# Mutating a nanobody against an actinomycete response regulator

The target is a response regulator transcription factor from Actinomycetes, possibly just one domain of it.

Target sequence: MSSREELTDRELSILRALQGPATQREIGAALFLSINTVKAYNKSLYRKLGVASRHDAVTAARELGLI

Starting nanobody, numbered sequentially: QVQLVESGGGLVQAGGSLRLSCAVSGRDFRRYAVGWFRQAPGKEREFVAGIGPLPGRTYVADSAKGRFTISRDNAKNSVYLQMDSLKPEDTALYYCAADTEVNLRVTTRESDYDYWGQGTQVTVSS

Backbone model:
């Protein structure tokens, strides 16, 4: 049975940061997360949006009004 | 406010085909998930098929798999349900509905859909 799927608050925080020039390491530092944790959130975020790149993630999110 | 208007219902012989259309108002249509539900007399309304805003996000109920195809046309603010190999048991009032909150997959739960059409009747004769 299909159910509702949304981005988590943490995924949204990462996604907002992906709009700017920050690297994954810099994003981790700003959000008090390890780089491996940021990579895990990126993987989850990209899967949910059906994208494979940062550019496409930001584009899709803007099209959907998430950012 | 979101308005949904179904069309394309009618009387068709078993084995035939019918295409339902759902016109959805508003500039934000492309962000909505749209689902088709149906209700036969004396039965509970049930999910038939749905399509989300992201490419390739469709879901079809087991009872309709292989026979019904859902699609959308964002330029026309419309969602379509192509119904092939129709059976008398497909006879029902068909509703389209919109989930206007951002949802990254199609939900089958009636309560997740915010706005509903008035329905279009499909009658499949023997």
């Amino acid at each position: 049975m299909s159910s509702r799927e949304e981005l988590t608050d943490r995924e949204l925080s990462i996604l907002r940061a992906l709009q700017g020039p920050a690297t994954q390491r810099e994003i981790g530092a700003a959000l008090f997360l390890s780089i491996n944790t940021v990579k895990a959130y990126n993987k989850s975020l990209y899967r949910k949006l059906g994208v494979a790149s940062r550019h496409d993630a930001v584009t899709a999110a803007r099209e959907l009004g998430l950012i | 406010q979101v308005q949904l208007v179904e069309s394309g219902g009618g009387l068709v012989q078993a084995g035939g085909s019918l295409r339902l259309s759902c016109a959805v108002s508003g500039r934000d249509f492309r962000r909505y998930a749209v689902g088709w539900f149906r209700q036969a007399p004396g039965k509970e309304r049930e999910f038939v098929a749905g399509i989300g805003p992201l490419p390739g996000r469709t879901y079809v109920a087991d009872s309709a798999k292989g026979r019904f195809t859902i699609s959308r046309d964002n330029a026309k603010n419309s969602v379509y349900l192509q119904m092939d190999s129709l059976k008398p048991e497909d006879t029902a009032l068909y509703y389209c509905a919109a989930d206007t909150e951002v949802n990254l997959r199609v939900t089958t739960r009636e309560s997740d859909y915010d706005y509903w059409g008035q329905g279009t009747q499909v009658t499949v004769s023997s």

All structures and binding effects here are predictions from modelled interfaces, not measurements.

## Trial 1: Arg31 to Phe

The mutation replaces a positive side chain in the nanobody's CDR1 with an aromatic ring. The starting design has no reliable pose, so Arg31 has no assignable partner. Basically, Phe31 pushes predicted binding downward. The variant has no reliable pose either, leaving no contacts to explain why. The starting design remains the parent sequence.

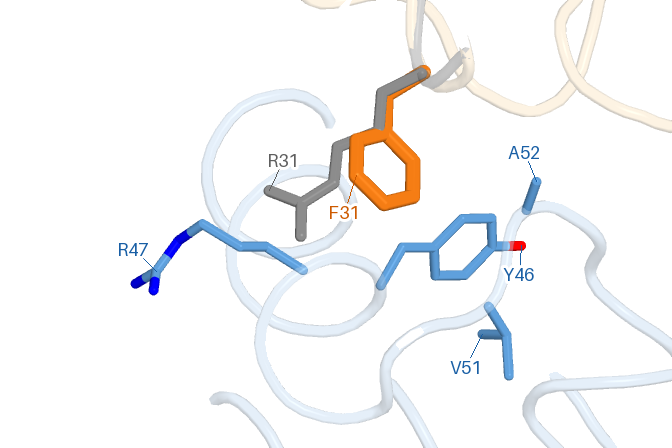
Arg31 to Phe near target Tyr46, Arg47 and Val51, with the old binder overlaid on the new pose (old side chain gray, new orange, target blue). Here and below, any dashes link polar atoms that lie close in one sampled model; the description keeps to bonds found in a majority of the models.

## Trial 2: Arg31 to Tyr, Leu54 to Gln, Arg57 to Glu, Asp99 to Trp

These mutations span all three CDRs, at residues with no established contacts. With them in place, the target is predicted to be engaged worse than by the parent sequence. Placement is still uncertain and no single mutation can be blamed. All are dropped.

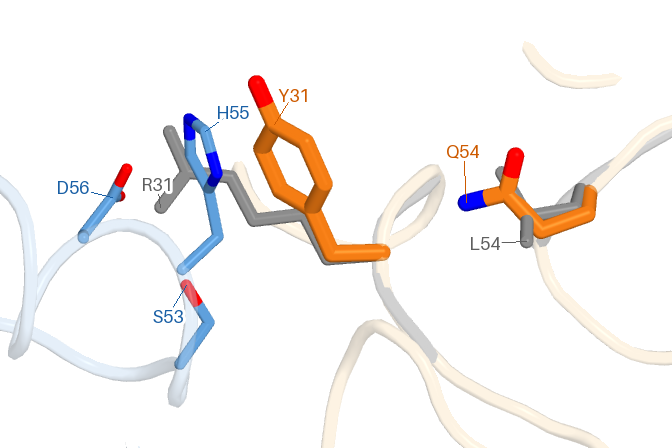
Arg31 to Tyr and Leu54 to Gln with target Ser53, His55 and Asp56, the old binder overlaid on the new pose.

## Trial 3: Arg30 to Gln, Val106 to Gln

Neutral, polar glutamine replaces a charged CDR1 residue and a hydrophobic CDR3 residue, neither with a known partner. With this pair, predicted binding holds about steady. The nanobody still finds no convincing position, and the parent sequence stays.

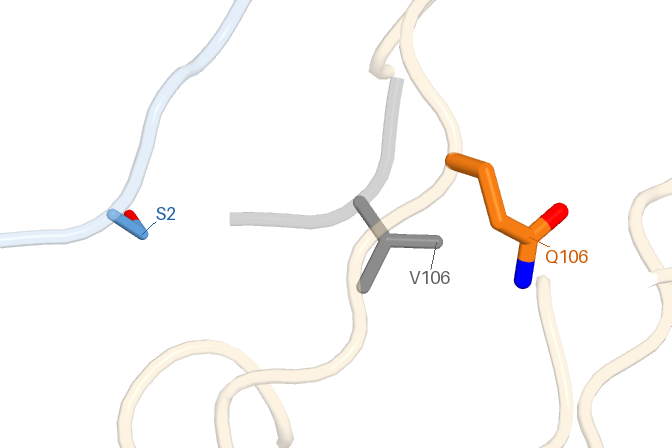
Val106 to Gln near target Ser2.

## Trial 4: Leu54 to Ile

This CDR2 mutation keeps size and hydrophobicity but moves the branch closer to the backbone. Leu54 has no dependable contacts. The change helps predicted binding, and a credible pose appears, with Ile54 against Leu49 in a target helix. The stiffer isoleucine may fit that leucine better or steady CDR2. This becomes the parent sequence.

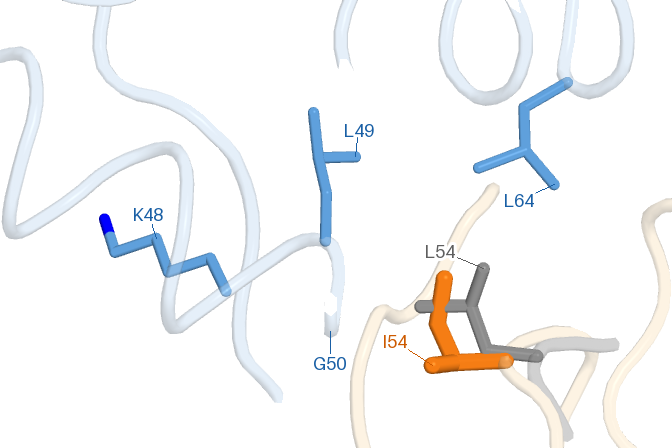
Leu54 to Ile beside target Lys48, Leu49, Gly50 and Leu64.

## Trial 5: Leu104 to Phe

Leu104 in CDR3 forms a backbone-to-backbone hydrogen bond with target Glu5 and nestles among Glu5, Glu6, Leu7, Lys48 and Leu49. Basically, Phe104 pushes predicted binding sharply downward. The pose becomes unreliable, perhaps because the larger ring cannot be accommodated with the surrounding loops as they stand. Leu104 stays.

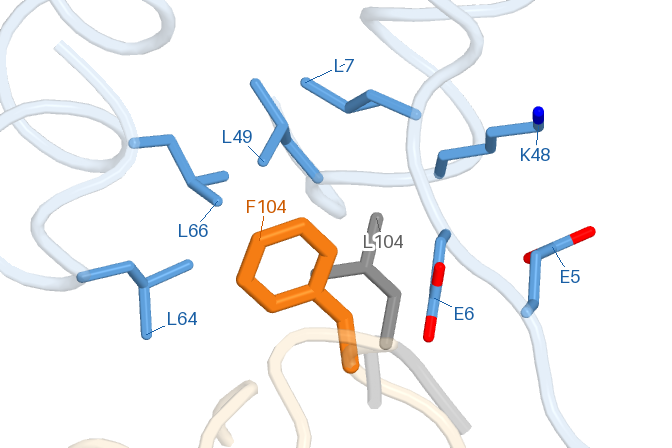
Leu104 to Phe among target Glu5, Leu7, Lys48 and Leu49, the variant overlaid on the earlier pose.

## Trial 6: Arg105 to Lys

Arg105 in CDR3 hydrogen-bonds to target Ser3 and lies against Glu5. With Lys105 in place, the target is predicted to be engaged about as well as by the parent sequence. Lysine keeps the Glu5 contact but loses the Ser3 bond, suggesting that bond is dispensable and either long, positive side chain will do. The mutation is not adopted.

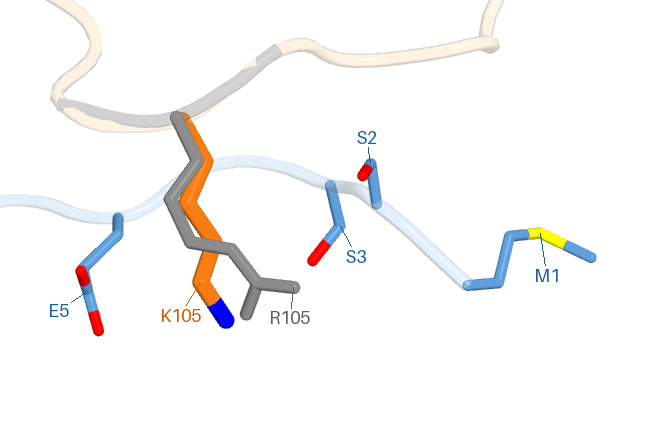
Arg105 to Lys beside target Ser2, Ser3 and Glu5.

## Trial 7: Glu101 to Gly, Thr107 to Ser

In CDR3, Glu101 forms a salt bridge with target Arg4 but also sits near the like-charged Glu6. Thr107 only grazes target Ser2, Ser3 and Arg4. With both mutations, predicted binding weakens greatly, and no trustworthy pose remains. Glycine removes the salt bridge and may loosen the loop, although this pair cannot separate the two effects from that of Ser107. Both mutations are dropped.

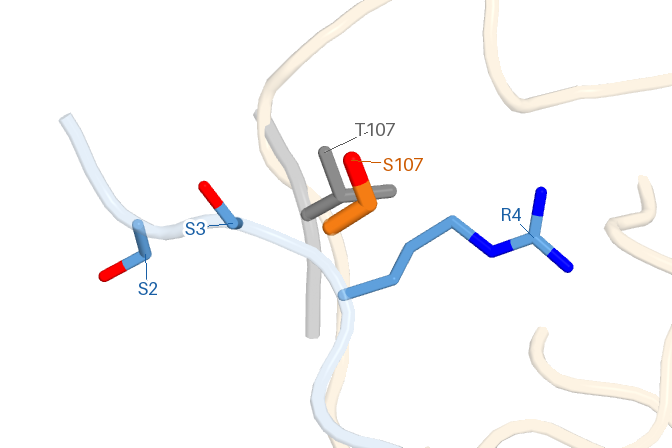
Thr107 to Ser near target Ser2, Ser3 and Arg4.

## Trial 8: Arg30 to Phe, Arg31 to Lys

In CDR1, Arg30 brushes target Glu63, while Arg31 hydrogen-bonds to the Glu63 backbone and rests on Leu64. The double change hurts predicted binding, and the placement turns uncertain. Phenylalanine removes a positive charge near a glutamate, and lysine lacks arginine's broad hydrogen-bonding group. Either could be responsible, and both arginines stay.

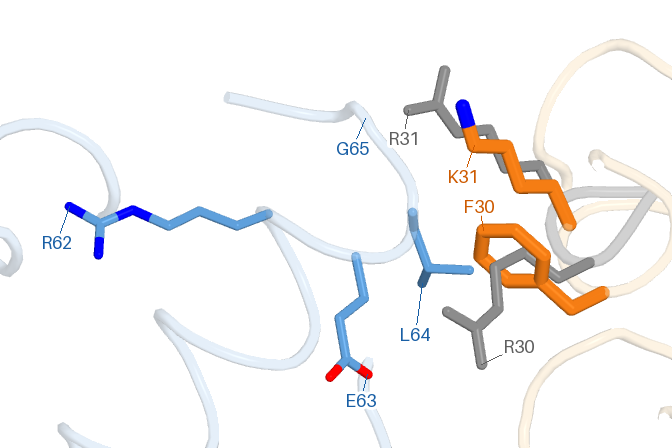
Arg30 to Phe and Arg31 to Lys near target Arg62, Glu63 and Leu64.

## Trial 9: Asp114 to Asn

Asp114, late in CDR3, has no lasting contact with the target. Basically, Asn114 leaves predicted binding about where it was. It makes no steady contact either, which probably explains the indifference. Elsewhere, nanobody Glu101 gains a backbone hydrogen bond to target Arg4 and no longer sits close to Glu6, with no net benefit. The parent sequence is unchanged.

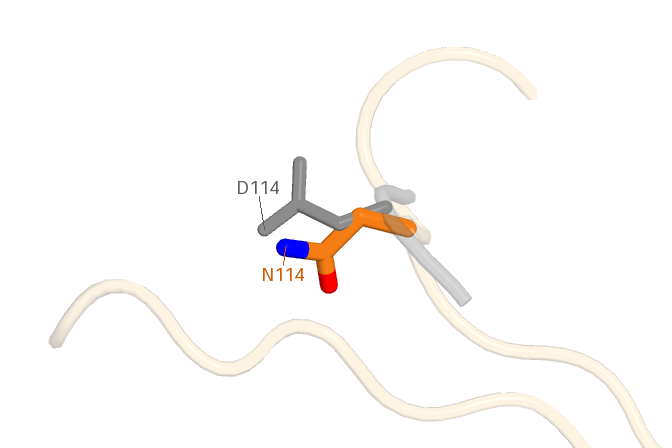
Asp114 to Asn, with no target residue close enough to draw.

## Trial 10: Ile54 to Leu, Leu104 to Ile, Arg105 to Ala, Thr108 to Asn

Ile54 touches target Leu49, Leu104 bonds to Glu5 and packs between the N-terminal segment and Lys48 and Leu49, Arg105 contacts Ser3 and Glu5, and Thr108 skims Ser2. With these mutations in place, the target is predicted to be engaged far worse than by the parent sequence. No dependable pose survives. The set undoes trial 4 and alters two CDR3 contact residues, so there are several plausible causes. It is discarded.

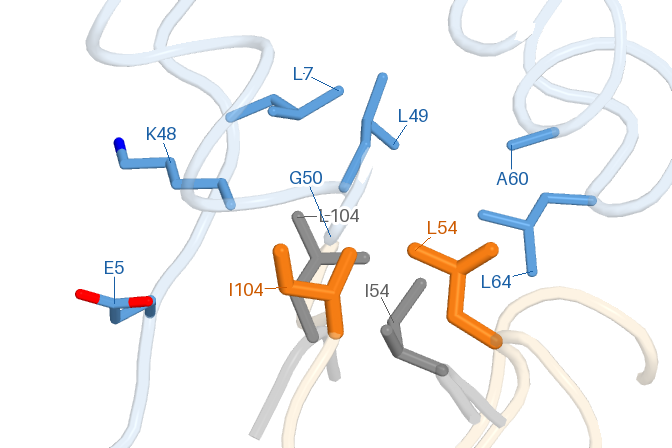
Leu104 to Ile and Ile54 to Leu with target Glu5, Leu7, Lys48, Leu49 and Leu64.

## Trial 11: Ile54 to Leu, Asn103 to Ser

Ile54 rests on target Leu49, while Asn103 in CDR3 lies against Arg4 and hydrogen-bonds to the Glu5 backbone. With this pair, predicted binding weakens severely, and the pose is again in doubt. The shorter serine may not reach that backbone, but trial 4 suggests that restoring Leu54 could be costly by itself. Neither mutation is kept.

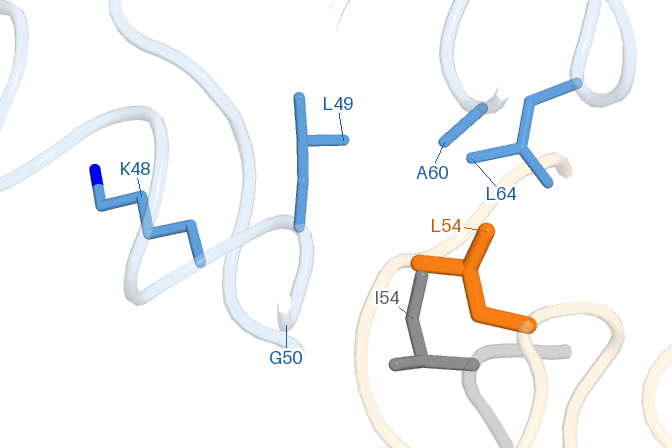
Ile54 to Leu near target Lys48, Leu49 and Leu64.

## Trial 12: Glu101 to Lys, Arg105 to Lys

Glu101 pairs with target Arg4 while sitting near Glu6, and Arg105 contacts Ser3 and Glu5. The combined change helps predicted binding. Lys101 gives up the salt bridge and makes a backbone hydrogen bond to Arg4, while Lys105 still lies on Glu5. Since Lys105 alone was neutral, position 101 is the likelier contributor. Lysine there may relieve repulsion from Glu6 without the flexibility of glycine. Both mutations enter the parent sequence.

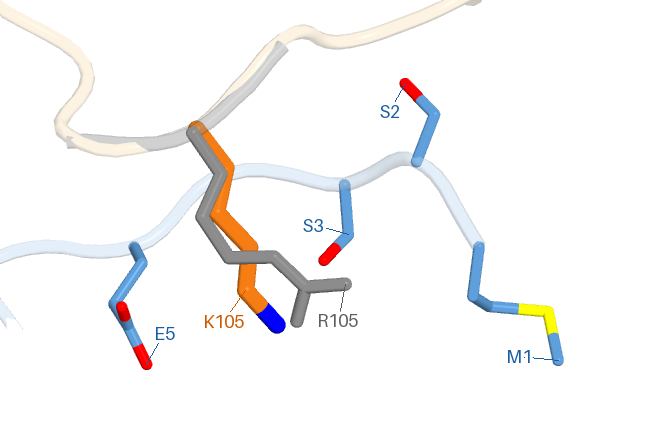
Arg105 to Lys alongside target Ser2, Ser3 and Glu5.

## Trial 13: Arg31 to Tyr

Arg31 still hydrogen-bonds to the backbone of target Glu63 and leans on Leu64. Basically, Tyr31 pushes predicted binding far downward. The model can no longer place the nanobody reliably. Arginine's reach and hydrogen-bond donors probably suit the exposed carbonyl at this helix end, which fits the losses in every variant that replaces it. Arg31 stays.

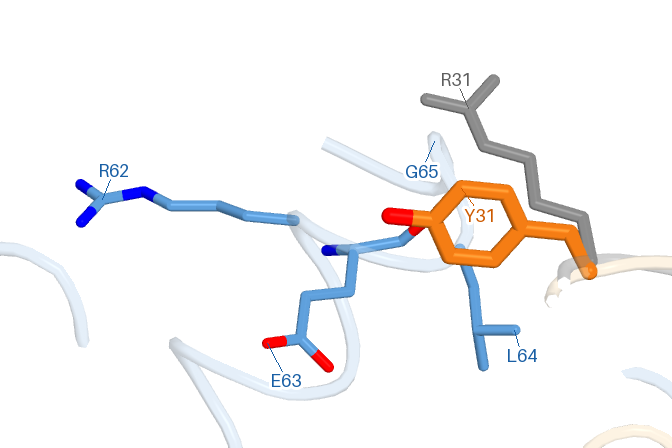
Arg31 to Tyr near target Glu63 and Leu64, the variant overlaid on the earlier pose.

## Trial 14: Thr107 to Ser

In the current parent sequence, Thr107 makes a backbone hydrogen bond to target Ser2 and packs against Ser3. With Ser107 in place, the target is predicted to be engaged better than by the parent sequence. Yet serine only lightly touches those residues, so the contacts don't explain the gain. It does make Gly101 the stronger suspect in trial 7, though the background differs. Ser107 is carried forward.

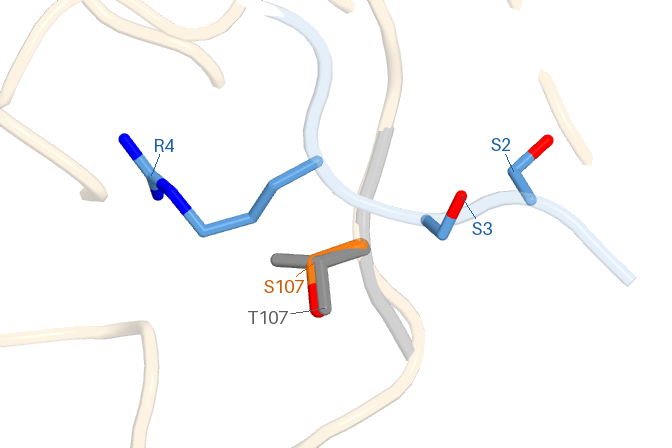
Thr107 to Ser beside target Ser2, Ser3 and Arg4.

## Trial 15: Pro53 to Val, Tyr59 to Glu, Val102 to Ile, Leu104 to Phe

In CDR2, Pro53 touches target Leu64, and Tyr59 covers Met1 and Ser2. In CDR3, Val102 meets Leu64 and Leu66, and Leu104 occupies its site by Glu5, Leu7 and Leu49. With all four mutations, predicted binding improves.

Val53 and Ile102 keep their predecessors' leucine partners, while Glu59 has no steady contact. Phe104 retains the Glu5 backbone bond and the earlier packing, and also reaches Leu66. Elsewhere, nanobody Arg30 gains a salt bridge with target Glu63 and Ser107 settles against Ser3, while Val106 loses its backbone bond to Ser3.

Fuller packing of the target's leucines may explain the gain, but no mutation can take individual credit. Phe104 alone was very unfavorable in trial 5, so its fit apparently depends on the rest of the sequence. All four join the parent sequence.

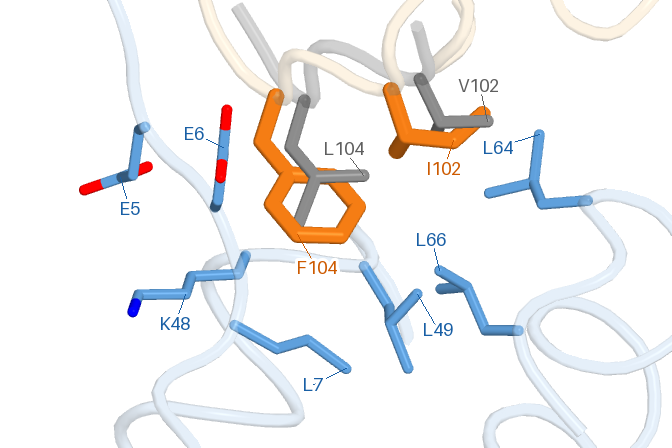
Leu104 to Phe and Val102 to Ile among target Leu7, Leu49, Leu64 and Leu66.

## Trial 16: Arg109 to Phe

Arg109 in CDR3 makes only glancing contact with target Ser3. The change to Phe helps predicted binding. The ring lies across Met1, Ser2 and Ser3, nanobody Ser111 gains a hydrogen bond to the Met1 backbone, and Asp112 now bonds to and packs against Ser2. A flat hydrophobic surface probably helps settle the target's N-terminus against CDR3. Phe109 is kept.

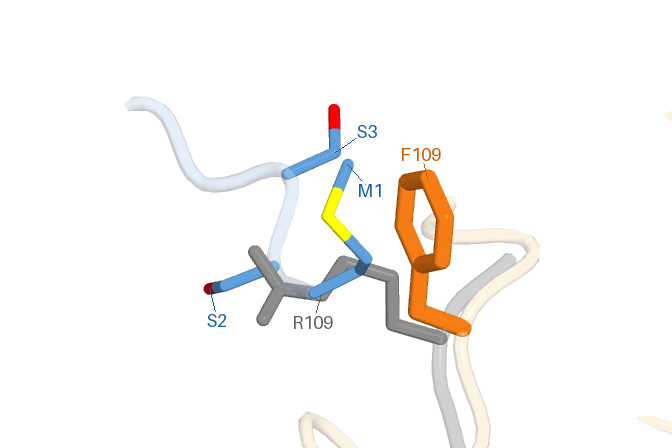
Arg109 to Phe beside target Met1, Ser2 and Ser3.

## What this target wants from a binder

The best design comes from trial 16. It has a confidently modelled interface and is predicted to bind far better than the start.

Final sequence: QVQLVESGGGLVQAGGSLRLSCAVSGRDFRRYAVGWFRQAPGKEREFVAGIGVIPGRTEVADSAKGRFTISRDNAKNSVYLQMDSLKPEDTALYYCAADTKINFKVSTFESDYDYWGQGTQVTVSS

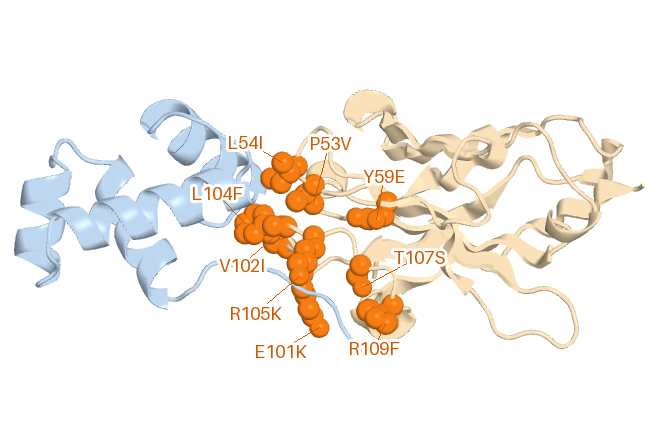
The final complex, with the target pale blue, the binder pale orange and side chains that differ from the start as orange spheres.

The predictions favor hydrophobic side chains over the target's Leu7, Leu49, Leu64 and Leu66, supplied here by Val53, Ile54, Ile102 and Phe104. Shape matters: isoleucine is preferred to leucine at 54, and phenylalanine at 104 fits only alongside other mutations.

They also favor a CDR3 that follows the target's N-terminal segment. Nanobody Lys101, Asn103, Phe104 and Ser111 form hydrogen bonds involving backbone atoms, Asp99 and Asp112 pair with target Arg4, and Lys105 lies on Glu5. Position 107 prefers a small serine, and 109 an aromatic ring. If this target is one domain of a longer chain, that terminus may be presented differently in the full protein.

Arginines suit the helix ends in the models: nanobody Arg30 and Arg31 engage target Glu63, and Arg57 bonds to the backbone of Arg47 and Lys48.

The predictions argue against aromatic residues at 31 and a return to Leu54. Less certainly, since each was tested in combination, they discourage glycine or glutamate at 101 and shortened side chains at 103 and 105.